# Side-chain substitutions in a minibinder against a cupin barrel protein

A binding site made of exposed β-strands and their connecting loops poses a mixed chemical problem. Valine, leucine and isoleucine side chains lie among charged residues and open backbone groups, so a binder must cover the nonpolar surface while replacing the hydrogen bonds that polar atoms would otherwise make with water. Here such a site, on a Cupin 2 conserved barrel domain protein from Methanomicrobiales, was paired with a helical minibinder of 91 residues.

Target sequence: MYHKNNKDAFDKGVVFFSDIEIESDKKEWYEHPACKGVFLKDLVTGKDTDGRFSYHLVRVQKNCEVMDHDHETQWEFNRVIGGKGVFLMGDKEIVLAPGQTFVTPPKIHHTVSAYDDELSLLAVFIPALA

Starting binder sequence: MKEDRIITQEELKEFVKEARKIFKKNGLPPPFKSLEKQSKDFPLTVRDLLNLIEAYIRQLFRLRKKYGFTKEELEEIKKSLEKTLEEIVNQ

Computed backbone of the complex, before any changes:
Amino acid sequence: MYHKNNKDAFDKGVVFFSDIEIESDKKEWYEHPACKGVFLKDLVTGKDTDGRFSYHLVRVQKNCEVMDHDHETQWEFNRVIGGKGVFLMGDKEIVLAPGQTFVTPPKIHHTVSAYDDELSLLAVFIPALA
Amino acid sequence: MKEDRIITQEELKEFVKEARKIFKKNGLPPPFKSLEKQSKDFPLTVRDLLNLIEAYIRQLFRLRKKYGFTKEELEEIKKSLEKTLEEIVNQ
């Protein structure tokens, strides 16, 4: 039940700006170039924000993971919308579930893994990733 | 064991205590530092802990040259954690 409601809230809707609107269902999903089974949708990009931040939907398919990685310059904010998984960063370990939030500073390695269910995340990068 | 079963606070505390003994025996720092705090706001299932064990062992495998573990030693640690969880939830 919760997953079905969060699926619609996750993939659909409109991003409202002062002078434009961005429709989520008109943006294309693409696979992460380095992580099999990890898909992103760019809702707000650096072009929209003069490079200040970007905002993305992320899906991690069952039994896939965003491998141990870091971002050279970006802080990364993530909120779990659907599914379950595991987040590892240094000596921190968190079971991910809807409503959990994690923030990673630049240059800090972390992993995000999905197991039984596809994991759905809202991701913000500051400054913009794309 | 029923994997969608929610772990009680008492069972979780016992699991963390026993997991830390297993890690200490193997020369590793204590694991699962955030687990008890997380469980206060979000119930954890047996499946959640099994997935956490899997993720943690995969991380140790990636760091194995730092810690000096063989693949076989890591599998033994994984099995010990899984057996411990099973024993606790079947009490």

All structures and binding changes described here were predicted by a computational model, and none was observed experimentally. Each mutant was built from and compared with the working design, the best sequence up to that point. Target residues are labelled as such; all others belong to the binder.

## Mutant 1

Ser34Asp/Phe42Leu/Leu52Tyr/Arg62Tyr ranked far lower than the starting design and was discarded. Originally, Ser34 grazed target Lys92 and Glu93, Phe42 rested on target Ala97, Leu52 lay against target Glu93, and Arg62 formed a salt bridge with target Glu65. The mutant could not be placed reliably on the target. Loss of the charge pair, crowding at position 52 or repulsion between Asp34 and target Glu93 could each have contributed.

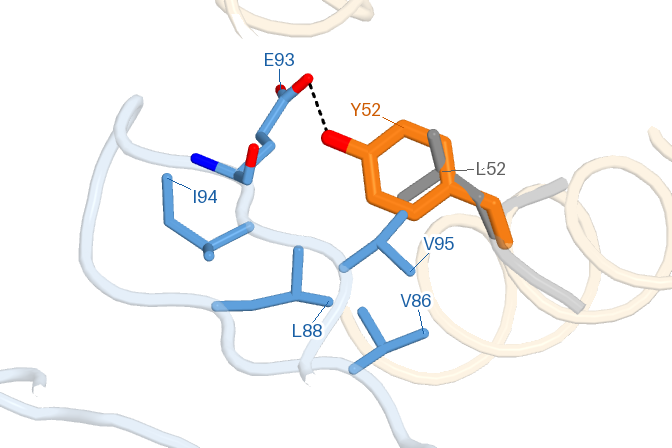
Leu52Tyr, with the old side chain in gray, the new one in orange, and target Val86, Leu88, Glu93, Ile94 and Val95 in blue. Throughout, dashed lines are the polar contacts of just the one model drawn; a bond that most other predictions lack is treated as absent in the text.

## Mutant 2

For Ser34Pro/Phe42Ala/Arg47Ile/Arg62Glu, predicted binding was much weaker, and the starting design was retained. Arg47 and Arg62, both in helix 3, had paired with target Asp116 and Glu65, respectively. The substitutions removed those positive charges and set a carboxylate opposite target Glu65. An electrostatic penalty was plausible, although the model gave no dependable complex to support it.

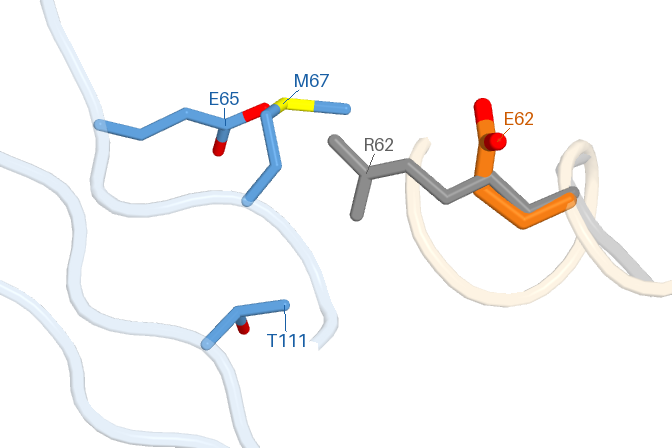
Arg62Glu near target Glu65, Met67 and Thr111, with the mutant superimposed on the earlier design's pose.

## Mutant 3

Phe42Ile/Asn51His ranked about level with the working design and was not adopted. Ile42 preserved the loop's contact with target Ala97 and also reached target Gln100. His51 lay against target Tyr115, as the asparagine had, but lacked its hydrogen bond to target Asp116. Elsewhere, target Tyr115 lost its contact with Glu54 and gained a hydrogen bond with Asp48, so gains and losses may have cancelled.

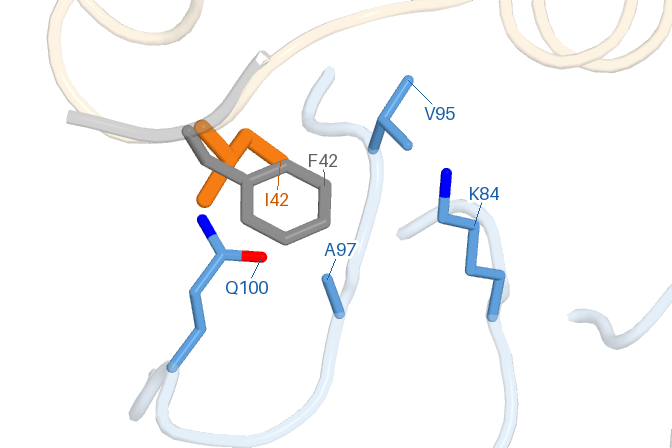
Phe42Ile beside target Lys84, Val95, Ala97 and Gln100.

## Mutant 4

Phe42Gln left predicted binding essentially unchanged, and the starting design remained in use. Whereas phenylalanine had rested on target Ala97, glutamine hydrogen-bonded to target Gln100 and the backbone of target Val95. An amide must shed water to form such bonds, which may explain why they appeared to be worth about as much as the nonpolar contact they replaced.

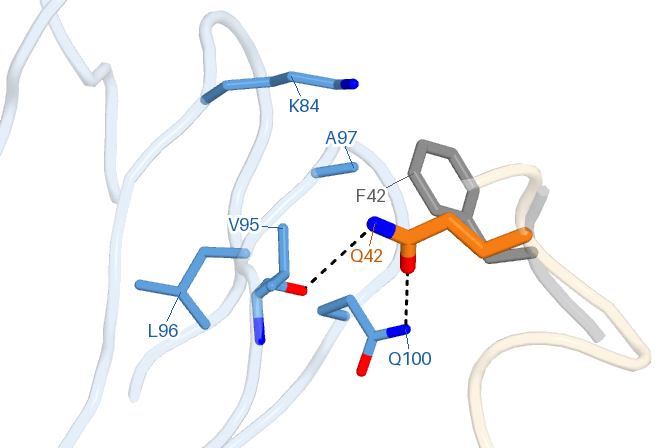
Phe42Gln with target Lys84, Val95, Leu96, Ala97 and Gln100.

## Mutant 5

By the model, Phe42Ile/Arg47Tyr/Leu52Lys/Tyr56Phe was far less likely to bind, and it was rejected. No trustworthy binding geometry emerged. Ile42 had been tolerated in mutant 3, and Tyr56 had only brushed target Leu88 and Glu93. Likelier causes were the removal of the salt bridge from Arg47 to target Asp116 and the placement of a charged lysine at position 52, near the target's valines.

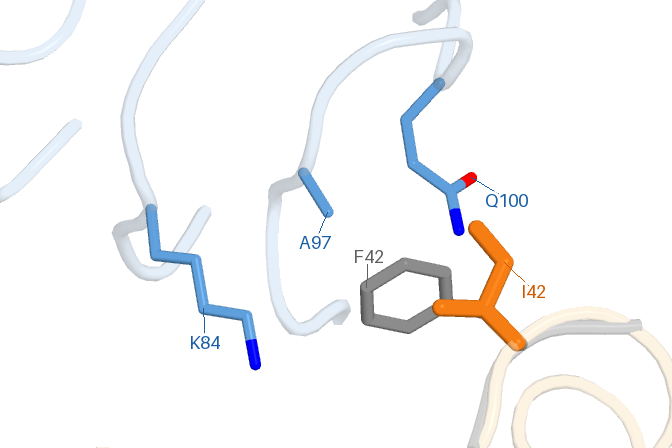
Phe42Ile, overlaid on the earlier design's pose, with target Lys84, Ala97 and Gln100.

## Mutant 6

Leu52Val ranked higher and became the working design. Leucine at this helix 3 position had contacted target Glu93, whereas the shorter, β-branched valine met target Val86, a hydrophobic partner. Tyr56 settled against target Leu88, and Leu35 gained packing and a backbone hydrogen bond with target Glu93. Hydrogen bonds from the Phe32 backbone to target Glu93 and from Asn51 to target Asp116 were lost. The smaller side chain probably allowed the helix to seat better on the strands.

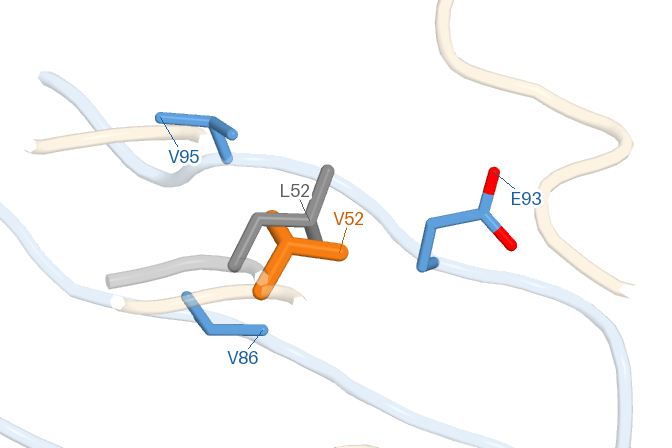
Leu52Val among target Val86, Glu93 and Val95.

## Mutant 7

Phe32Asn/Leu35Arg was markedly inferior by the score and was set aside. Phe32, in a loop, and Leu35, in helix 2, had both lain against target Glu93. The mutant's position on the target was uncertain. Replacing these hydrophobic residues with polar ones may have disturbed the segment that presented backbone groups to that glutamate.

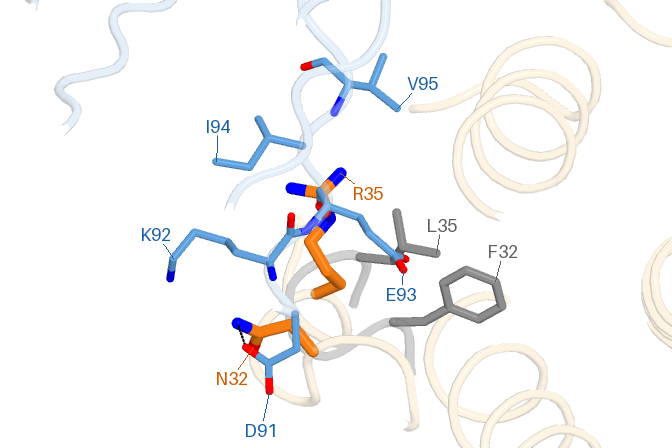
Leu35Arg and Phe32Asn alongside the target segment from Asp91 to Val95.

## Mutant 8

Predicted binding weakened sharply with Phe42Tyr/Asp48Lys/Asn51Asp/Glu54Pro, which was not kept. In the working design, Phe42 touched target Gln100, Asp48 paired with target Lys84, and Asn51 and Glu54 contacted target Tyr115. Lys48 would have faced a like charge, and proline, lacking an amide hydrogen, could have distorted helix 3. Neither explanation could be checked, because no credible complex was obtained.

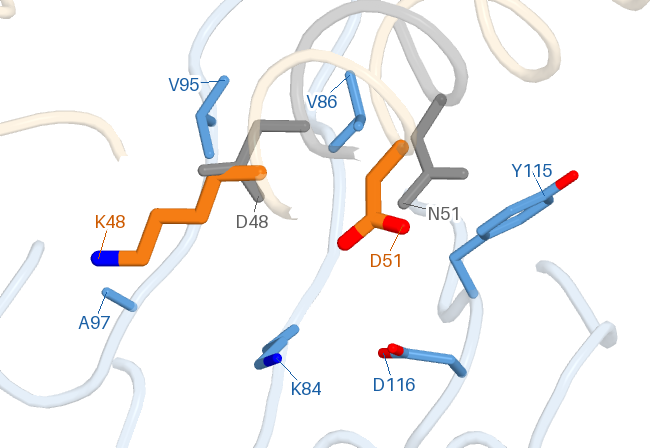
Asn51Asp and Asp48Lys with nearby target residues, including Lys84, Val95, Tyr115 and Asp116.

## Mutant 9

Gln38Val/Arg47His ranked far below the working design and was dropped. Gln38, in helix 2, had covered target Ile94 and Val95 and hydrogen-bonded to the backbone of the latter; valine retained only the contact with target Ile94. His47 touched target Tyr115 but offered target Asp116 a hydrogen bond in place of arginine's salt bridge. Tyr56 and Gln59 also lost contact with target Leu88 and Gly90, respectively. Each substitution gave up a polar interaction, and either could have driven the decline.

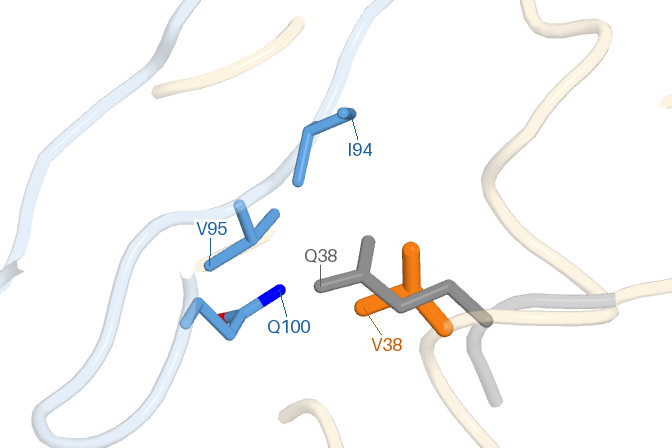
Gln38Val opposite target Ile94, Val95 and Gln100.

## Mutant 10

Lys33Arg/Gln38Val was much less likely to bind, by the model, and the working design stood. Lys33 had formed a salt bridge with target Asp91, but the mutant's contacts could not be assigned with confidence. Since arginine preserved the charge and Gln38Val was shared with mutant 9, suspicion fell on the loss of the glutamine amide, although that substitution was never tested alone.

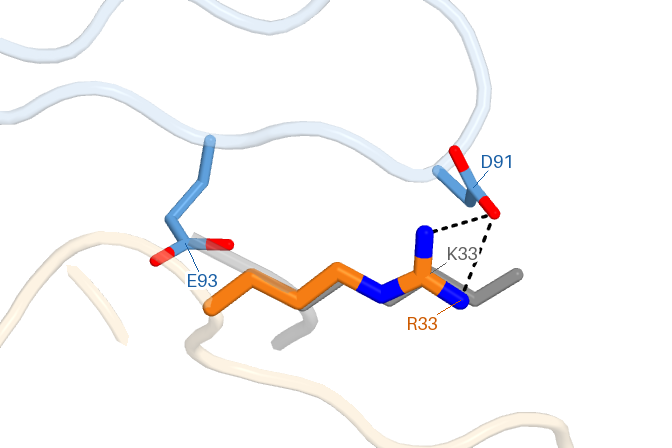
Lys33Arg near target Asp91 and Glu93.

## Mutant 11

Arg62Ile gave weaker predicted binding, so the arginine was kept. Its salt bridge with target Glu65 disappeared, and isoleucine found no persistent partner. Contacts of Val52 with target Val86 and of Gln59 with target Gly90 were also lost. This single substitution suggested that a long, cationic side chain at position 62 helped hold helix 3 against the site.

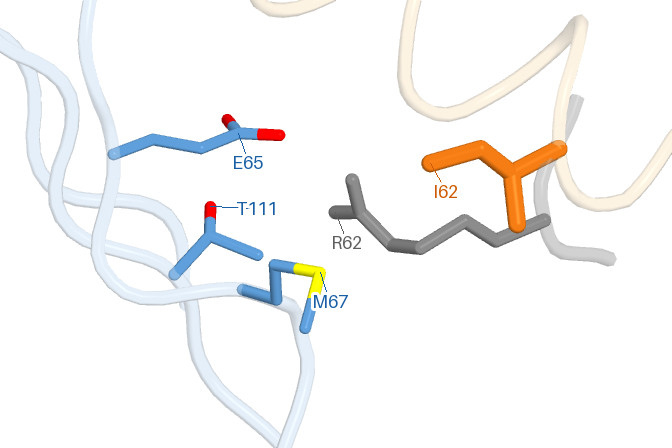
Arg62Ile with target Glu65, Met67 and Thr111.

## Mutant 12

Pro31Ser/Phe42Gln was superior by the score, and both substitutions were carried forward. Pro31 had made no lasting contact, whereas Ser31 touched target Asp91. Position 42 exchanged packing against target Gln100 for hydrogen bonds to that residue and the backbone of target Val95. The backbones of Phe32 and Ala55 regained hydrogen bonds to target Glu93 and Tyr115, respectively. Because Phe42Gln had been neutral in the starting design, the gain may have reflected a loop freed from proline's constraint, the Val52 background, or the combination.

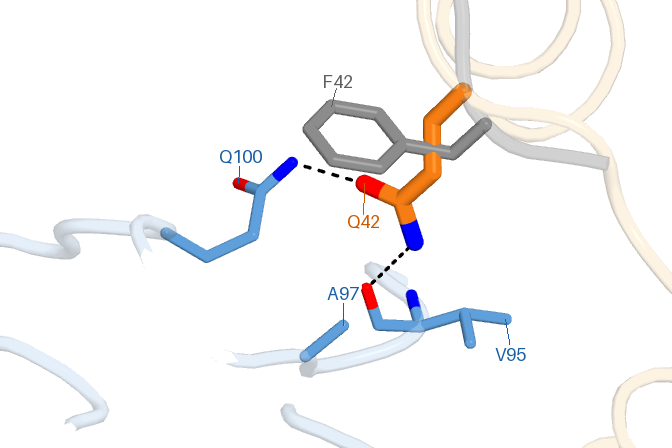
Phe42Gln next to target Val95, Ala97 and Gln100.

## Mutant 13

Gln42Ser/Asp48Tyr/Asn51Ile/Arg58Phe ranked much lower and was discarded. The model did not settle on a bound arrangement. Tyr48 could not have preserved the salt bridge to target Lys84, and Ser42 was probably too short to reproduce glutamine's hydrogen bonds. Hydrophobic groups also replaced Asn51, which lay on target Tyr115, and Arg58, which skirted target Asn63 and Glu65, plausibly a poor match for this polar edge.

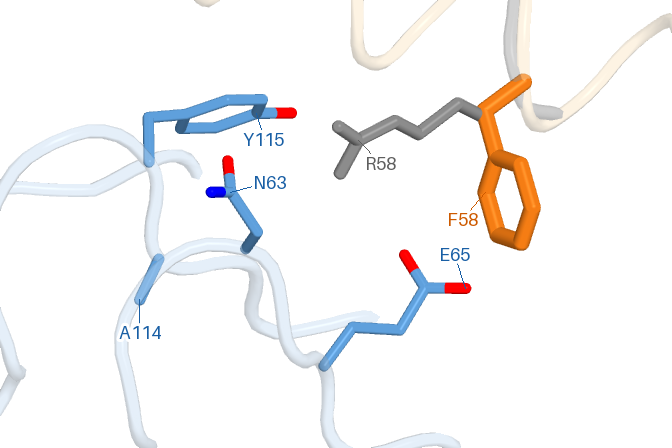
Arg58Phe, placed on the earlier design's pose, near target Asn63, Glu65, Ala114 and Tyr115.

## Mutant 14

With Ser31Glu/Gln42Leu/Ala55Val/Arg58Ile, predicted binding was far weaker, and none of the substitutions was retained. Ala55 had fitted against target Val86 and Leu88, where valine may have been too bulky. Glu31 would have brought a like charge toward target Asp91, and the Leu42 side chain could not form hydrogen bonds. In the absence of a reliable structure, these remained inferences from the old contacts.

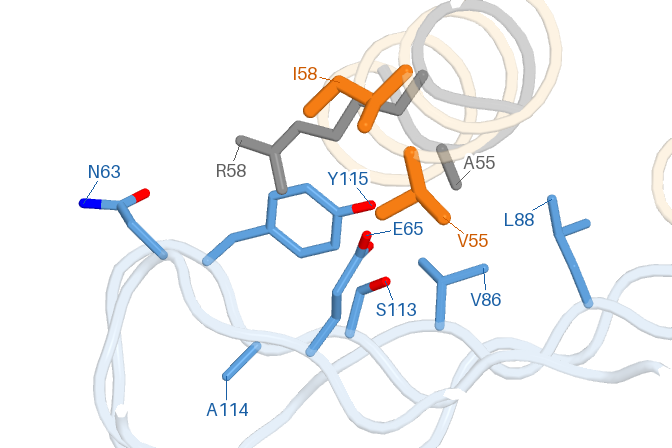
Arg58Ile and Ala55Val, superimposed on the earlier design's pose, with target residues including Glu65, Val86, Leu88 and Tyr115.

## Mutant 15

Lys25Glu/Lys33Asn/Asn51Lys/Tyr56Arg was more likely to bind, by the model, and became the working design. Tyr56 had contacted target Leu88 and hydrogen-bonded to target Glu93 and the backbone of target Asp91. Arg56 instead formed a salt bridge with target Glu93 and bonded to the backbone of target Gly90 and Lys92, an oxygen-rich setting suited to a guanidinium group.

Asn33 replaced lysine's salt bridge to target Asp91 with side-chain and backbone hydrogen bonds. Its neighbours Phe32 and Ser34 gained contacts along the same target segment, while Leu35 lost its backbone bond to target Glu93. Lys51 stayed against target Tyr115 without the earlier backbone hydrogen bond, and position 25, in helix 1, remained outside the interface. The changes at positions 33 and 56 offered a plausible explanation, but no substitution was isolated.

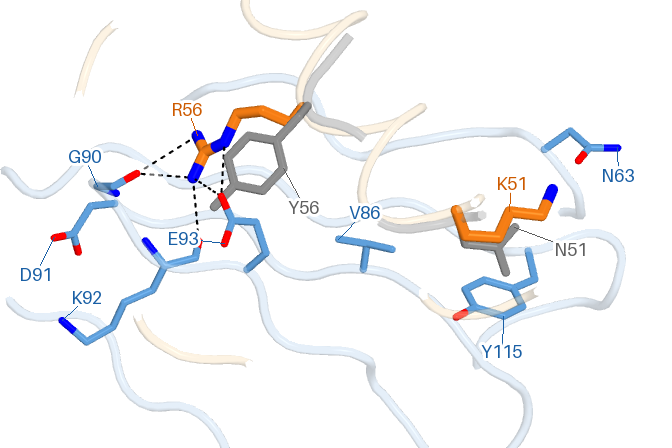
Tyr56Arg and Asn51Lys with target residues including Gly90, Asp91, Lys92, Glu93 and Tyr115.

## Mutant 16

Glu36Leu was comparable to the working design by the score and was not taken up. Neither side chain at this helix 2 position engaged the target consistently. Phe32 and Asn33 lost their hydrogen bonds to target Asp91, while Ser31 gained one to target Glu93, suggesting that the loop could rearrange at little cost.

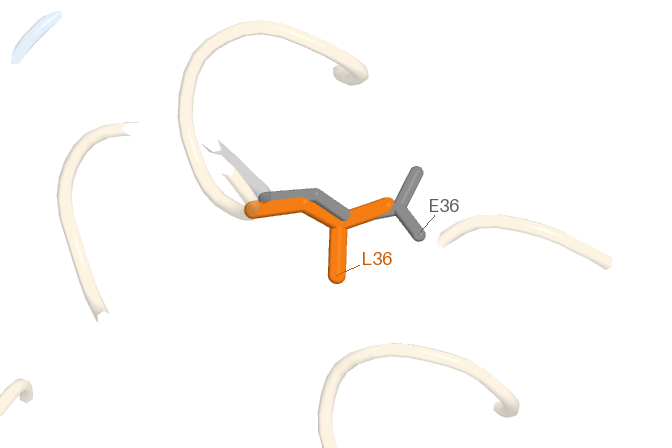
Glu36Leu, with no target residue near enough to be drawn.

## Mutant 17

Ser80Ala made no appreciable difference to the ranking, and serine was retained. Position 80, in helix 4, made no stable contact with the target before or after, so removing its hydroxyl presumably mattered little to the interface.

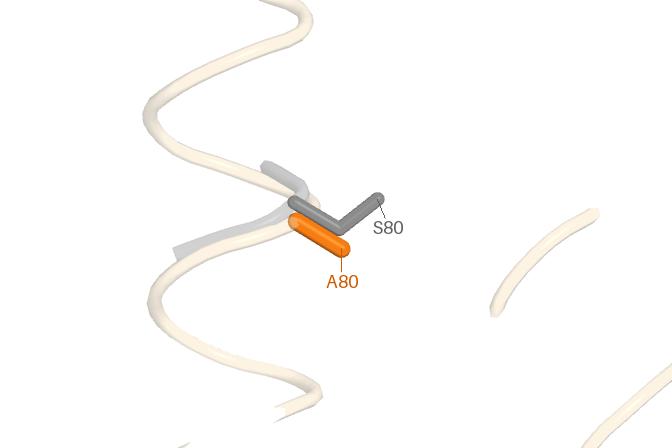
Ser80Ala, with no target residue within drawing range.

## Final design and preferences of the site

The best design overall was mutant 15, which ranked far higher than the start and had a confidently predicted interface. It carried Lys25Glu/Pro31Ser/Lys33Asn/Phe42Gln/Asn51Lys/Leu52Val/Tyr56Arg.

Final binder sequence: MKEDRIITQEELKEFVKEARKIFKENGLPPSFNSLEKQSKDQPLTVRDLLKVIEARIRQLFRLRKKYGFTKEELEEIKKSLEKTLEEIVNQ

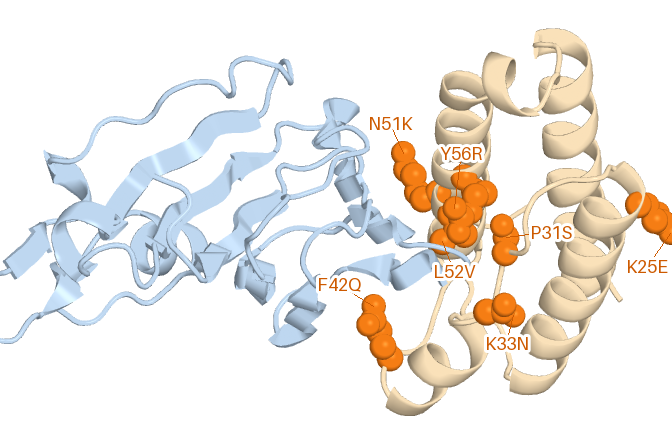
The final complex, with the target in pale blue, the binder in pale orange and side chains differing from the start as orange spheres.

The predictions favored small nonpolar residues at the centre of the helix 3 face, with Val52 and Ala55 against target Val86. Leu52Val was the only improvement traced to a single substitution. Around this patch, they favored complementary charges: Arg47 for target Asp116, Asp48 for target Lys84, Arg56 for target Glu93, and Arg58 and Arg62 for target Glu65. Of these, only Arg62 was probed alone.

Along the target's exposed backbone, the preferred design used hydrogen-bonding side chains: Asn33 at target Asp91, Ser34 at target Glu93, and Gln38 and Gln42 at target Val95. Position 42 also tolerated nonpolar residues, position 51 accommodated several polar ones, and the substitutions at positions 36 and 80 had little effect.

Largely on the evidence of combined substitutions, the predictions argued against adding bulk at positions 52 and 55, making Phe32 and Leu35 polar, removing the Gln38 amide, placing proline in helix 3, and neutralizing or reversing the charges at positions 47, 48 and 62.